# Substitutions in an antibody Fv against Shewanella ThiS

The sulfur carrier protein ThiS from Shewanella poses a mixed chemical problem: nonpolar side chains lie among charged and polar ones, near a tail that ends in two glycines. A binder has to cover nonpolar surface while replacing the hydrogen bonds to water that any buried polar group gives up.

Target sequence: MIQITINQQLENINTNVVLTELLDNKGISHNSVALVVNQRIIPRSQWHEYVCQPNDNIEFFSAVAGG

Starting Fv: VH: QVQLVQSGAEVKKPGSSVKVSCKASGGSLSRNSVGWVRQAPGQGLEWVGSVIVTIDIPNYARKFQGRVTITADKSSNIAYMELTSLRFEDTAVYYCARGQLFSIPPDGDELYFFMDVWGQGTTVTVSS VL: QSALTQPPSASGSPGQSVTISCTGTYNDIGNYIPVSWYQQHAGKVPKLMIFEVSKRPSGVPDRFSGSKSGNTASLTVSGLQAEDEADYYCSSEGSINTPYVFGGGTKLTVL

Here is the predicted structure of the unmutated complex.
């Protein structure tokens, strides 16, 4: 288990989880979001290679539901 | 509710500089952008530039390139716009606005925003 | 100044519908770039009315609706009321590499 922050909320995840697996575990379509890790946009082509690290700050952004 | 409070009115001479501040309260700007929009007397809205605070990347309108600097300080929750080499035609009300970030399918490599919360405006008057 | 063309004025009677157009090029609106609409009453700050072409923020009445077809976005105000009299601006949303662009504005008069 490692601790990361996702959209400003602390979460514990297994070790060796890549960004594609993280999105799958949260039920988020890969085509629907942009990912920012530690203040850098990570291109979608790199998501299957990026292994989450302890204390990573991960933010995802998608289309906003209208109110 | 997030509110944006801007610094007070400025009277400046041609050739000088102005730096306008925009402080957020009731929430953080760390997941947002800040846009700067001006409005000359009797005229429409004109985008000056923005900073995507989340990734610290500014974007400036071409007509202001080289004269404008837009920054944000996450720790103090304050954004700034500095405009140099002021001219009479820079007389306007300058608004800051919080942008809500989103991406557009299927491209996940870009962040766009719409400006949902606006500051009260800062009147900048350039006169001799 | 603006690559987005709006009519300078529009008018309607109370209870009617008015549509304000916003026309750009393929790279402004016809591309996948989203469109927003802002309302500004005289002497007041702008207010977001529509974002992402057709979505309304909380607190905006559903008589305000937005759409896009080809290179033209439209704002429709139905059930027109006196307080709808204002200036309306469309915008083409910006990103890291895409400028944020406003239309020239439309003064809506309620007759």
């Amino acid at each position: 288990m490692i601790q990361i922050t996702i959209n400003q909320q602390l979460e514990n995840i297994n070790t060796n989880v890549v960004l594609t697996e993280l999105l799958d575990n949260k039920g988020i379509s890969h085509n629907s979001v942009a990912l920012v890790v530690n203040q850098r946009i990570i291109p979608r082509s790199q998501w299957h290679e990026y292994v989450c690290q302890p204390n990573d700050n991960i933010e995802f952004f998608s289309a906003v539901a209208g109110g | 509710q997030v509110q944006l409070v801007q610094s007070g009115a400025e009277v400046k001479k041609p050739g000088s500089s102005v730096k306008v501040s925009c402080k957020a309260s009731g929430g953080s700007l760390s997941r947002n952008s800040v846009g700067w929009v001006r409005q000359a007397p009797g005229q429409g809205l004109e985008w000056v530039g923005s900073v995507i605070v989340t990734i610290d990347i500014p974007n400036y309108a071409r007509k202001f390139q080289g004269r404008v600097t837009i920054t944000a300080d996450k720790s103090s929750n304050i954004a700034y716009m500095e405009l140099t080499s002021l001219r009479f035609e820079d007389t306007a009300v300058y608004y800051c606005a919080r942008g809500q970030l989103f991406s557009i399918p299927p491209d996940g490599d870009e962040l766009y925003f719409f400006m949902d919360v606006w500051g009260q405006g800062t009147t900048v008057t350039v006169s001799s | 100044q603006s690559a987005l063309t709006q009519p300078p004025s529009a008018s309607g009677s109370p209870g009617q519908s008015v549509t304000i157009s916003c026309t750009g090029t393929y790279n402004d609106i016809g591309n996948y770039i989203p469109v927003s609409w802002y309302q500004q009453h005289a002497g007041k700050v702008p207010k977001l009315m529509i974002f992402e072409v057709s979505k309304r923020p909380s607190g905006v009445p559903d008589r305000f609706s937005g759409s896009k077809s080809g290179n033209t976005a439209s704002l429709t105000v139905s059930g027109l009321q006196a307080e709808d009299e204002a200036d309306y601006y469309c915008s083409s949303e910006g990103s890291i590499n895409t400028p944020y662009v406003f239309g020239g504005g439309t003064k809506l008069t309620v007759l």

Structures and binding effects alike are computed rather than measured, and reflect how a structure prediction model rates each interface. HC and LC mark the binder's heavy and light chains, and numbering is sequential along each chain. Each step modifies the template, the best design so far. The first template, the starting Fv, has no reliable placement on ThiS.

## Step 1: HC L101H and S103Y, LC R56Y and S58F

Predicted binding is weaker with these four ring-bearing side chains in CDR-H3 and CDR-L2. Rings can bury surface, but neither template nor variant docks convincingly, so contacts cannot explain the decline.

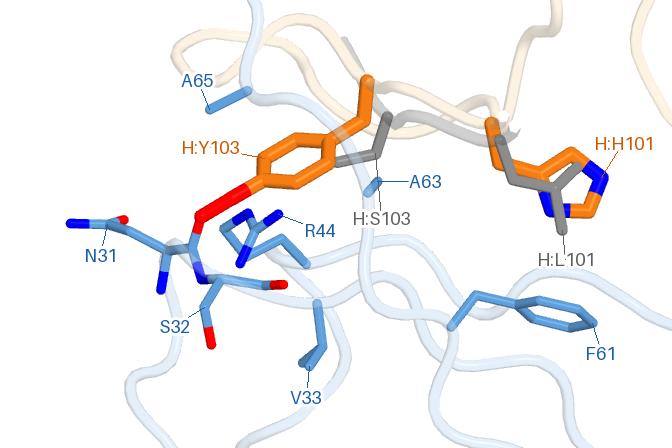
HC S103Y and L101H near ThiS Val33, Phe61 and Ala63, superposed with old side chains gray, new ones orange and target residues blue. In every panel, a dashed line is a polar contact in that particular model; the text follows the consensus of the predictions, so the two can differ.

## Step 2: HC P105T, P106S and L111K, LC E52R

Replacing two CDR-H3 prolines and adding positive charge to CDR-H3 and CDR-L2 gives weaker predicted binding. The heavy-chain loop probably becomes looser, but its position on ThiS stays uncertain, as does the cause.

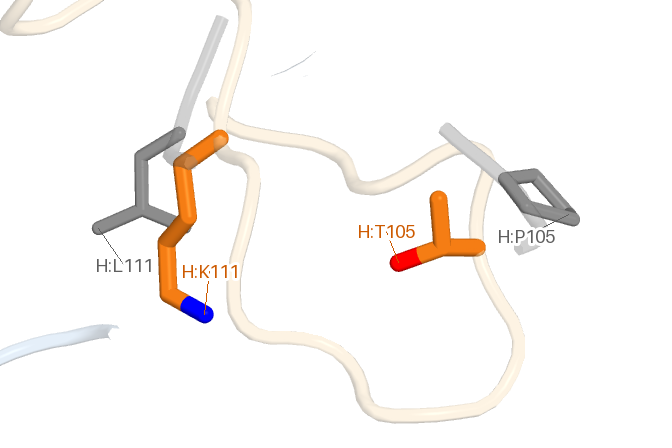
HC L111K and P105T superposed on the template's side chains, with no ThiS residue close enough to draw.

## Step 3: HC I55D, LC R56N and S58R

With an aspartate in CDR-H2 and an arginine relocated within CDR-L2, predicted binding is weaker. There is no dependable interface to interpret, and the starting Fv remains the template.

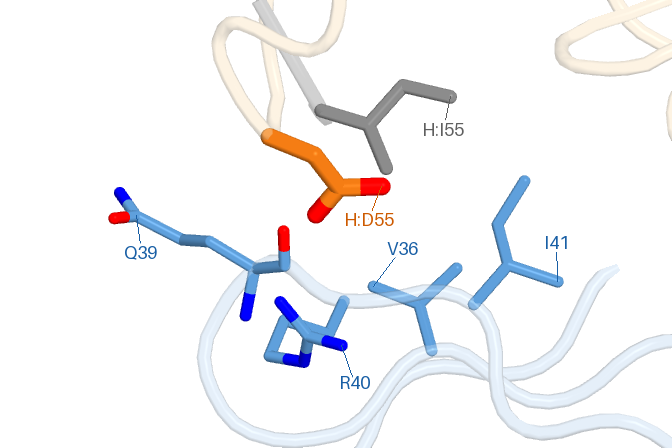
HC I55D beside ThiS Val36, Gln39, Arg40 and Ile41.

## Step 4: HC T54P, I55L, E110D and F114H

These substitutions in CDR-H2 and CDR-H3 make predicted binding stronger, and all four enter the template. The Fv now takes a defined position. HC Pro54 rests against ThiS Phe61, while HC Leu55 lies against ThiS Val36, Gln39, Arg40 and Ile41. HC Asp110 only grazes ThiS Ile41, and HC His114 makes no consistent contact.

A nonpolar fit between CDR-H2 and the ThiS strands is a plausible reason, although no substitution is tested alone.

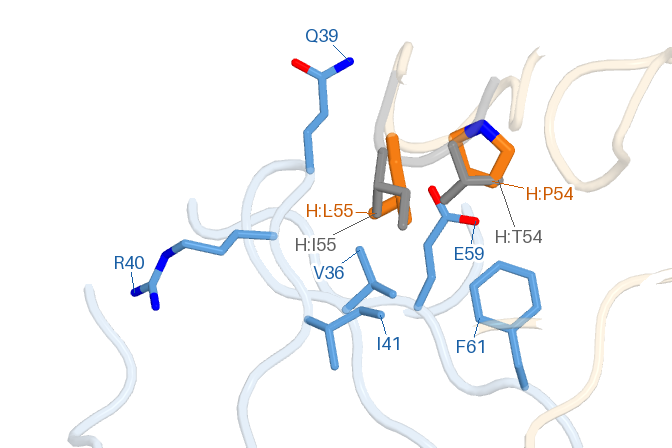
HC I55L and T54P with ThiS Val36, Arg40, Ile41 and Phe61.

## Step 5: HC R31D

Reversing this CDR-H1 charge leaves predicted binding weaker. In the template, HC Arg31 forms a salt bridge with ThiS Glu59, hydrogen-bonds to ThiS Asn7 and the Phe60 backbone, and leans on ThiS Gln8 and Phe61. The variant loses its defined placement. Aspartate is probably too short to span these partners, and would bring negative charge toward the glutamate.

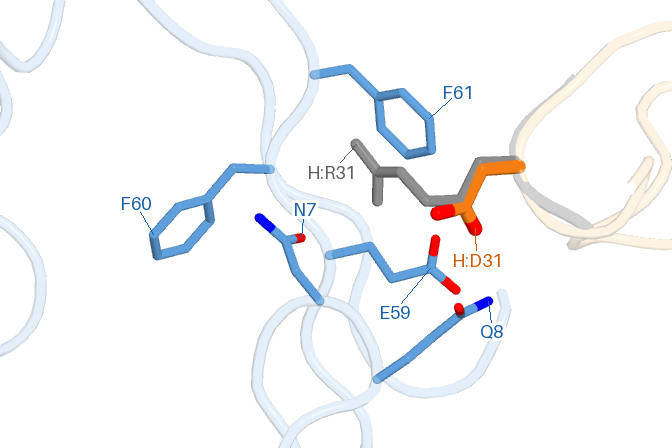
HC R31D overlaid on the template's pose, with ThiS Asn7, Gln8, Glu59, Phe60 and Phe61.

## Step 6: HC P54T, D56S, I104Y and D107W

Predicted binding is weaker when two small hydroxyl side chains enter CDR-H2 and two aromatics enter CDR-H3. The proline against ThiS Phe61 is gone, and docking becomes uncertain. The other replaced residues make only glancing contacts: HC Asp56 with ThiS Gln39, HC Ile104 with ThiS Val64 and Gly66, and HC Asp107 with ThiS Pro43 and Arg44. Either lost packing or added bulk could be responsible.

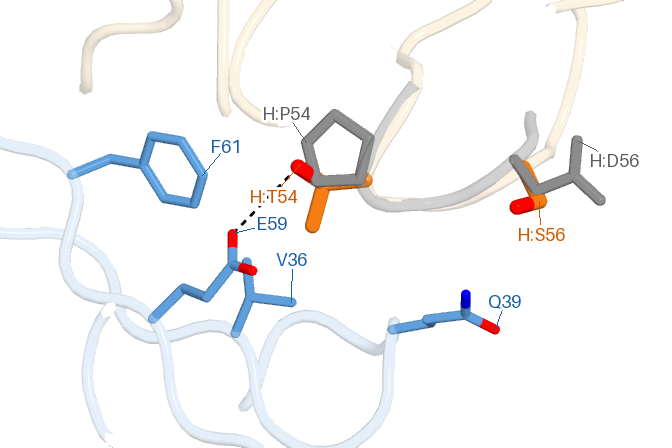
HC P54T and D56S near ThiS Val36, Gln39, Glu59 and Phe61.

## Step 7: HC L55Y

This single CDR-H2 substitution makes predicted binding far weaker. HC Leu55 nestles against ThiS Val36 and the Gln39 to Ile41 loop, whereas the tyrosine variant finds no reliable position. The site probably suits a compact aliphatic group better than a long, rigid ring with a polar tip.

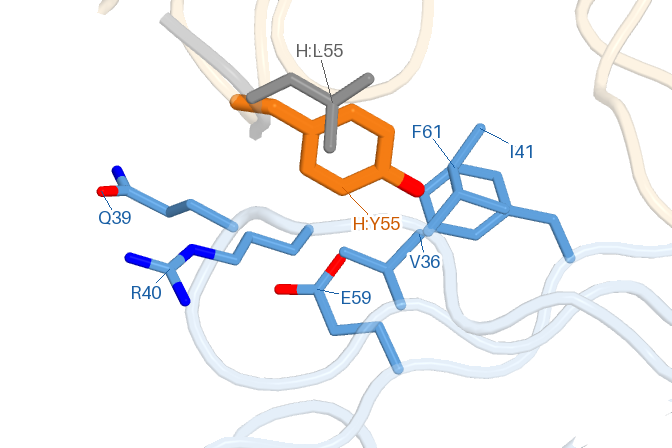
HC L55Y among ThiS Val36, Gln39, Arg40 and Ile41.

## Step 8: HC S28T

Adding a methyl group here in CDR-H1 leaves predicted binding about the same. Neither serine nor threonine engages ThiS consistently, and the template keeps serine.

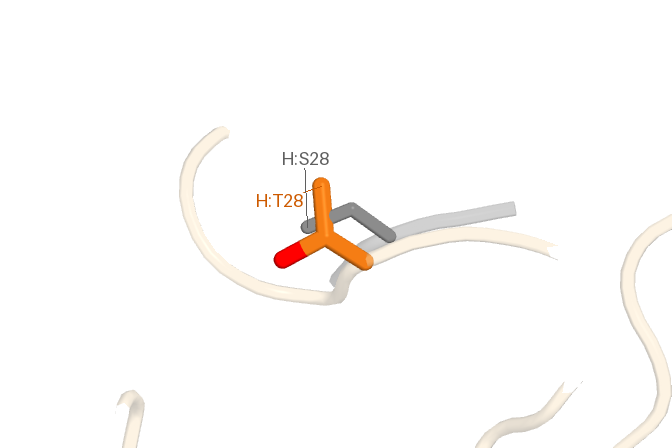
HC S28T, with no ThiS residue within drawing range.

## Step 9: HC P54D, P105T, G108K and L111V

Far weaker predicted binding follows from this set in CDR-H2 and CDR-H3. In the template, HC Pro54 and Leu111 both meet ThiS Phe61, and the leucine also covers ThiS Ile41, which HC Gly108 brushes. HC Pro105 lies against ThiS Ala63 and Val64.

The variant cannot be placed with confidence. Adding charges beside a nonpolar patch while shortening the leucine may spoil the packing, but the effects cannot be separated.

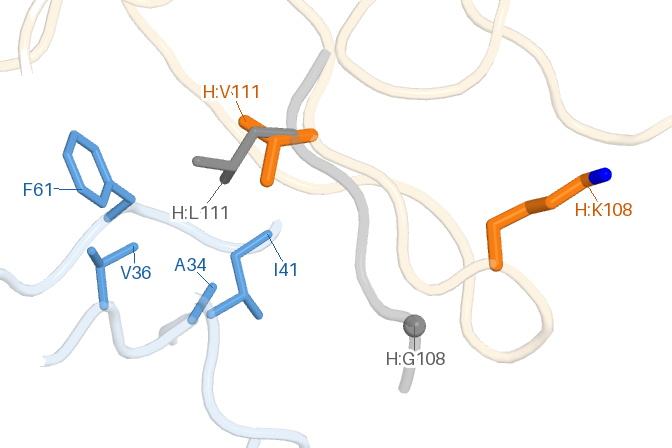
HC L111V and G108K overlaid on the template's pose, with ThiS Ala34, Val36, Ile41 and Phe61.

## Step 10: HC L55E, L101N and P105S

Turning three nonpolar residues polar or charged gives weaker predicted binding. The template sets HC Leu55 against ThiS Val36 and the nearby loop, HC Leu101 against ThiS Phe61, and HC Pro105 against ThiS Ala63 and Val64. The variant has no settled interface, perhaps because glutamate and asparagine are costly to strip of water against such surfaces.

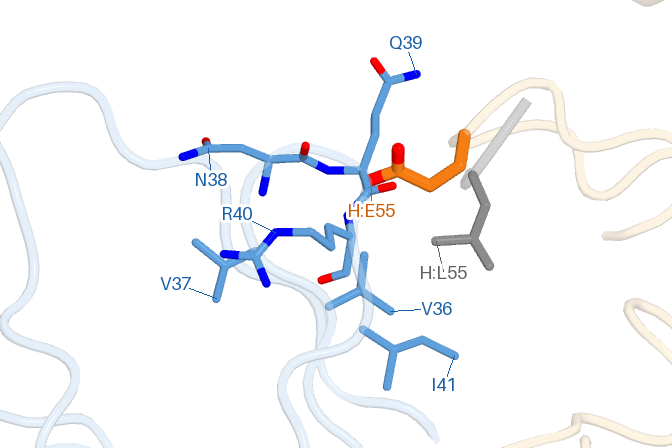
HC L55E overlaid on the template's pose, with ThiS Val36 through Ile41.

## Step 11: HC P105G

With glycine at this CDR-H3 position, predicted binding is far stronger, and the variant becomes the template. The proline's contacts with ThiS Ala63 and Val64 disappear, and the glycine only skims ThiS Arg44. Its neighbours take over: HC Ser103 meets ThiS Ala63, HC Ile104 meets ThiS Val64, and the HC Pro106 backbone hydrogen-bonds to ThiS Arg44.

Proline restricts backbone angles and glycine frees them, so the loop probably settles into a better-fitting shape. A residue can touch the target and still hold its neighbours back.

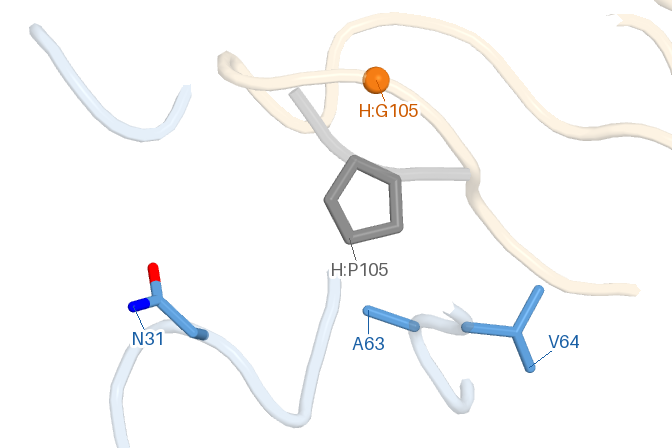
HC P105G with ThiS Asn31, Ala63 and Val64.

## Step 12: HC P54T, I104G and P106S, LC N97D

Together these make predicted binding far weaker, and the docking is no longer dependable. The set removes the HC Pro54 ring from ThiS Phe61 and the HC Ile104 side chain from ThiS Val64. Serine could in principle keep the backbone hydrogen bond from HC Pro106 to ThiS Arg44, but a second glycine and a lost proline may leave the loop too mobile. LC Asn97 has no regular contact to lose.

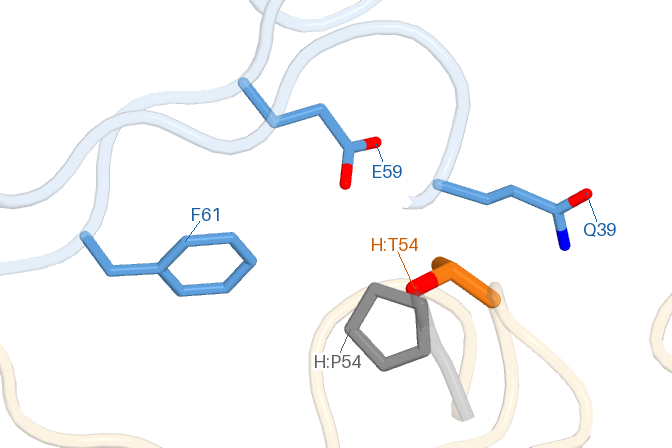
HC P54T overlaid on the template's pose, with ThiS Gln39, Glu59 and Phe61.

## Step 13: HC L55Y, S103G, P106I and D107Q

Predicted binding is far weaker for this combination. In the template, HC Ser103 pairs backbone to backbone with ThiS Ser62 and Val64, and the HC Pro106 backbone bonds to ThiS Arg44. HC Asp107 sits against ThiS Pro43 and hydrogen-bonds to the backbone of ThiS Arg44 and Ser45 and to that serine's side chain.

The variant has no clear placement. Longer, neutral glutamine may suit this helical turn less well, but HC L55Y alone already causes a large predicted loss.

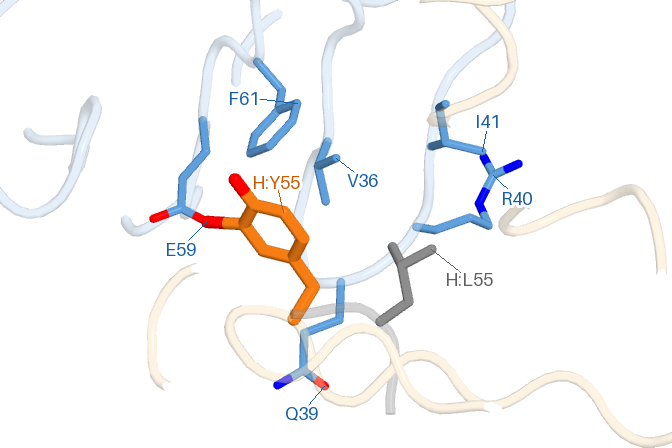
HC L55Y near ThiS Val36, Arg40, Ile41 and Phe61.

## Step 14: LC G30E, V35D, K55V and E93H

These substitutions across the light-chain CDRs give stronger predicted binding and are carried forward. None of the four positions holds a lasting contact with ThiS before or after. Elsewhere, ThiS Val64 loses its backbone hydrogen bond with HC Ser103 and its contact with HC Ile104. The contacts do not explain the gain.

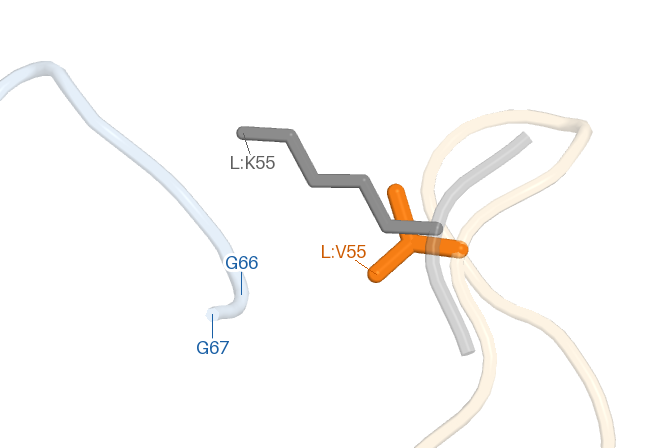
LC K55V with ThiS Gly66 and Gly67.

## Step 15: LC I29V

Predicted binding is essentially unchanged when this CDR-L1 side chain loses one carbon. Neither version stays in contact with ThiS, and the template retains isoleucine.

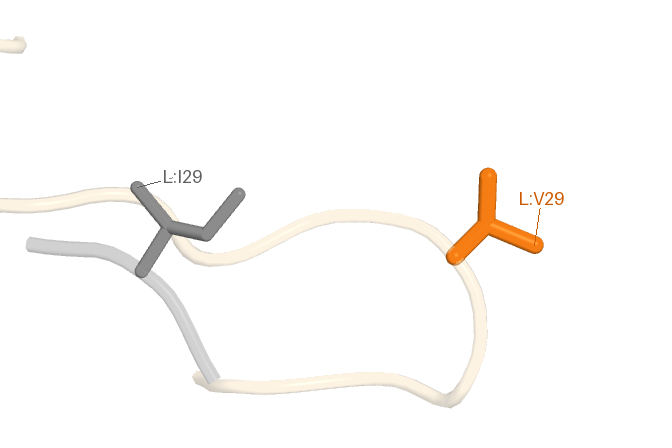
LC I29V in superposition, with no ThiS residue near enough to show.

## Step 16: HC I57K, LC I33N and S54N

This trio in CDR-H2, CDR-L1 and CDR-L2 yields stronger predicted binding and joins the template. None of these positions engages ThiS consistently in either form. Elsewhere, HC Phe102 gains contact with ThiS Ala63 and HC Tyr112 with ThiS Val64, while HC Leu55 lets go of ThiS Gln39. The benefit may be indirect, through better aromatic cover of the ThiS tail.

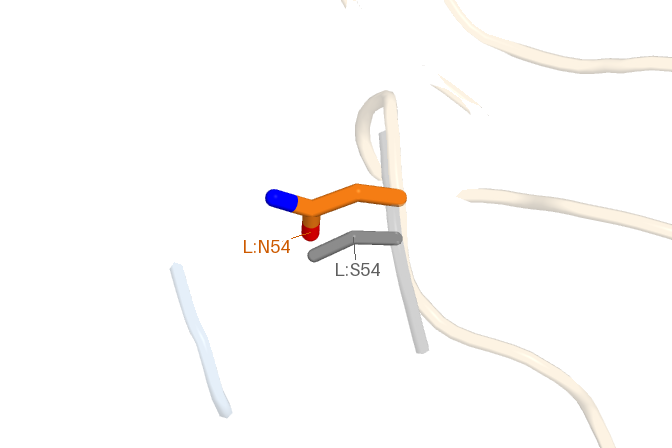
LC S54N, with no ThiS residue close enough to appear.

## Step 17: HC P54E, L101Y and F102R

Introducing two charges and a tyrosine makes predicted binding far weaker. In the template, HC Pro54 and Leu101 press on ThiS Phe61, and HC Phe102 covers ThiS Ala63 and Val64. The variant has no trustworthy docking. These nonpolar side chains probably offer little to compensate a buried charge, and the tyrosine may add crowding.

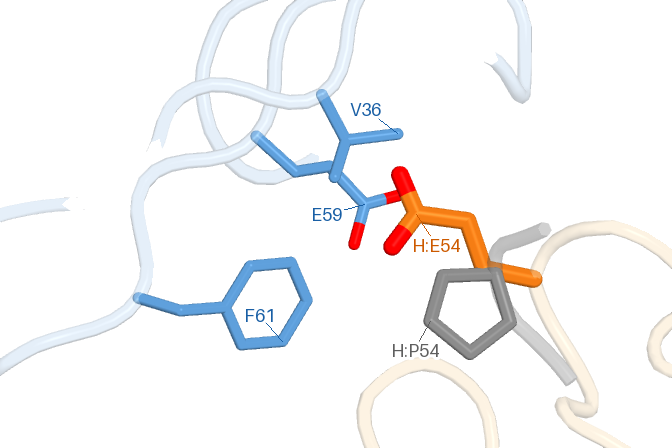
HC P54E overlaid on the template's pose, with ThiS Val36, Glu59 and Phe61.

## Step 18: HC R31N, L55F and S103D, LC I96F

With these four substitutions, predicted binding is far weaker, and the Fv shifts on ThiS. HC Asn31 keeps none of the arginine's contacts, and HC Ser30 loses its hydrogen bond to ThiS Gln8. HC Phe55 retains ThiS Val36 but trades Arg40 for Phe61. HC Asp103 merely brushes ThiS Ala63, whereas serine lies against ThiS Val33 and Ala34 and pairs with the Ser62 backbone. LC Phe96 touches ThiS Ile41, as isoleucine does.

HC Phe102 also leaves the tail. HC Leu101 gains contact with ThiS Ala63 and a backbone hydrogen bond with Val64, and HC Ile104 reaches ThiS Val33, but these apparently fail to offset the losses.

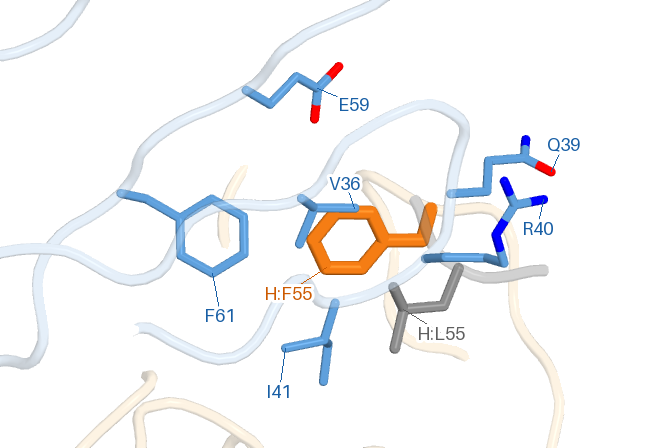
HC L55F with ThiS Val36, Arg40, Ile41 and Phe61.

## The final design and what ThiS wants from a binder

The best design is the template from step 16, with far stronger predicted binding than the start and a confidently modelled interface. It carries HC T54P, I55L, I57K, P105G, E110D and F114H, with LC G30E, I33N, V35D, S54N, K55V and E93H.

Final Fv: VH: QVQLVQSGAEVKKPGSSVKVSCKASGGSLSRNSVGWVRQAPGQGLEWVGSVIVPLDKPNYARKFQGRVTITADKSSNIAYMELTSLRFEDTAVYYCARGQLFSIGPDGDDLYFHMDVWGQGTTVTVSS VL: QSALTQPPSASGSPGQSVTISCTGTYNDIENYNPDSWYQQHAGKVPKLMIFEVNVRPSGVPDRFSGSKSGNTASLTVSGLQAEDEADYYCSSHGSINTPYVFGGGTKLTVL

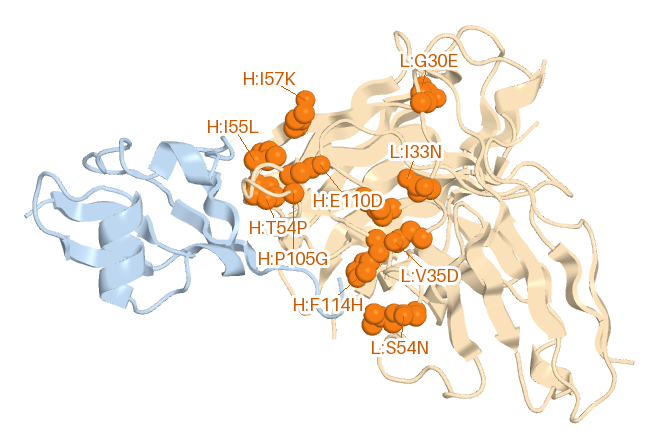
The whole final complex, with ThiS pale blue, the Fv pale orange and side chains that differ from the start as orange spheres.

The predictions favor compact nonpolar side chains over ThiS Val36, Ile41 and Phe61, supplied by HC Pro54, Leu55, Leu101 and Leu111 and LC Ile96. The aromatic HC Phe102 and Tyr112 cover the ThiS tail at Ala63 and Val64, with LC Glu52 also meeting the valine.

Around this core, they favor a long, positive side chain at HC 31 to reach ThiS Glu59, with HC Ser30 bonding to ThiS Gln8. A small HC Ser103 pairs with the ThiS strand at Ser62, and HC Pro106 and Asp107 engage the helical turn at ThiS Arg44 and Ser45. Glycine at HC 105 appears to let this loop fit.

The clearest things to avoid, each supported by a single substitution, are aspartate at HC 31, tyrosine at HC 55 and proline at HC 105. Combined substitutions also argue, less directly, against placing charges over the nonpolar core or stripping the side chains that flank HC Gly105.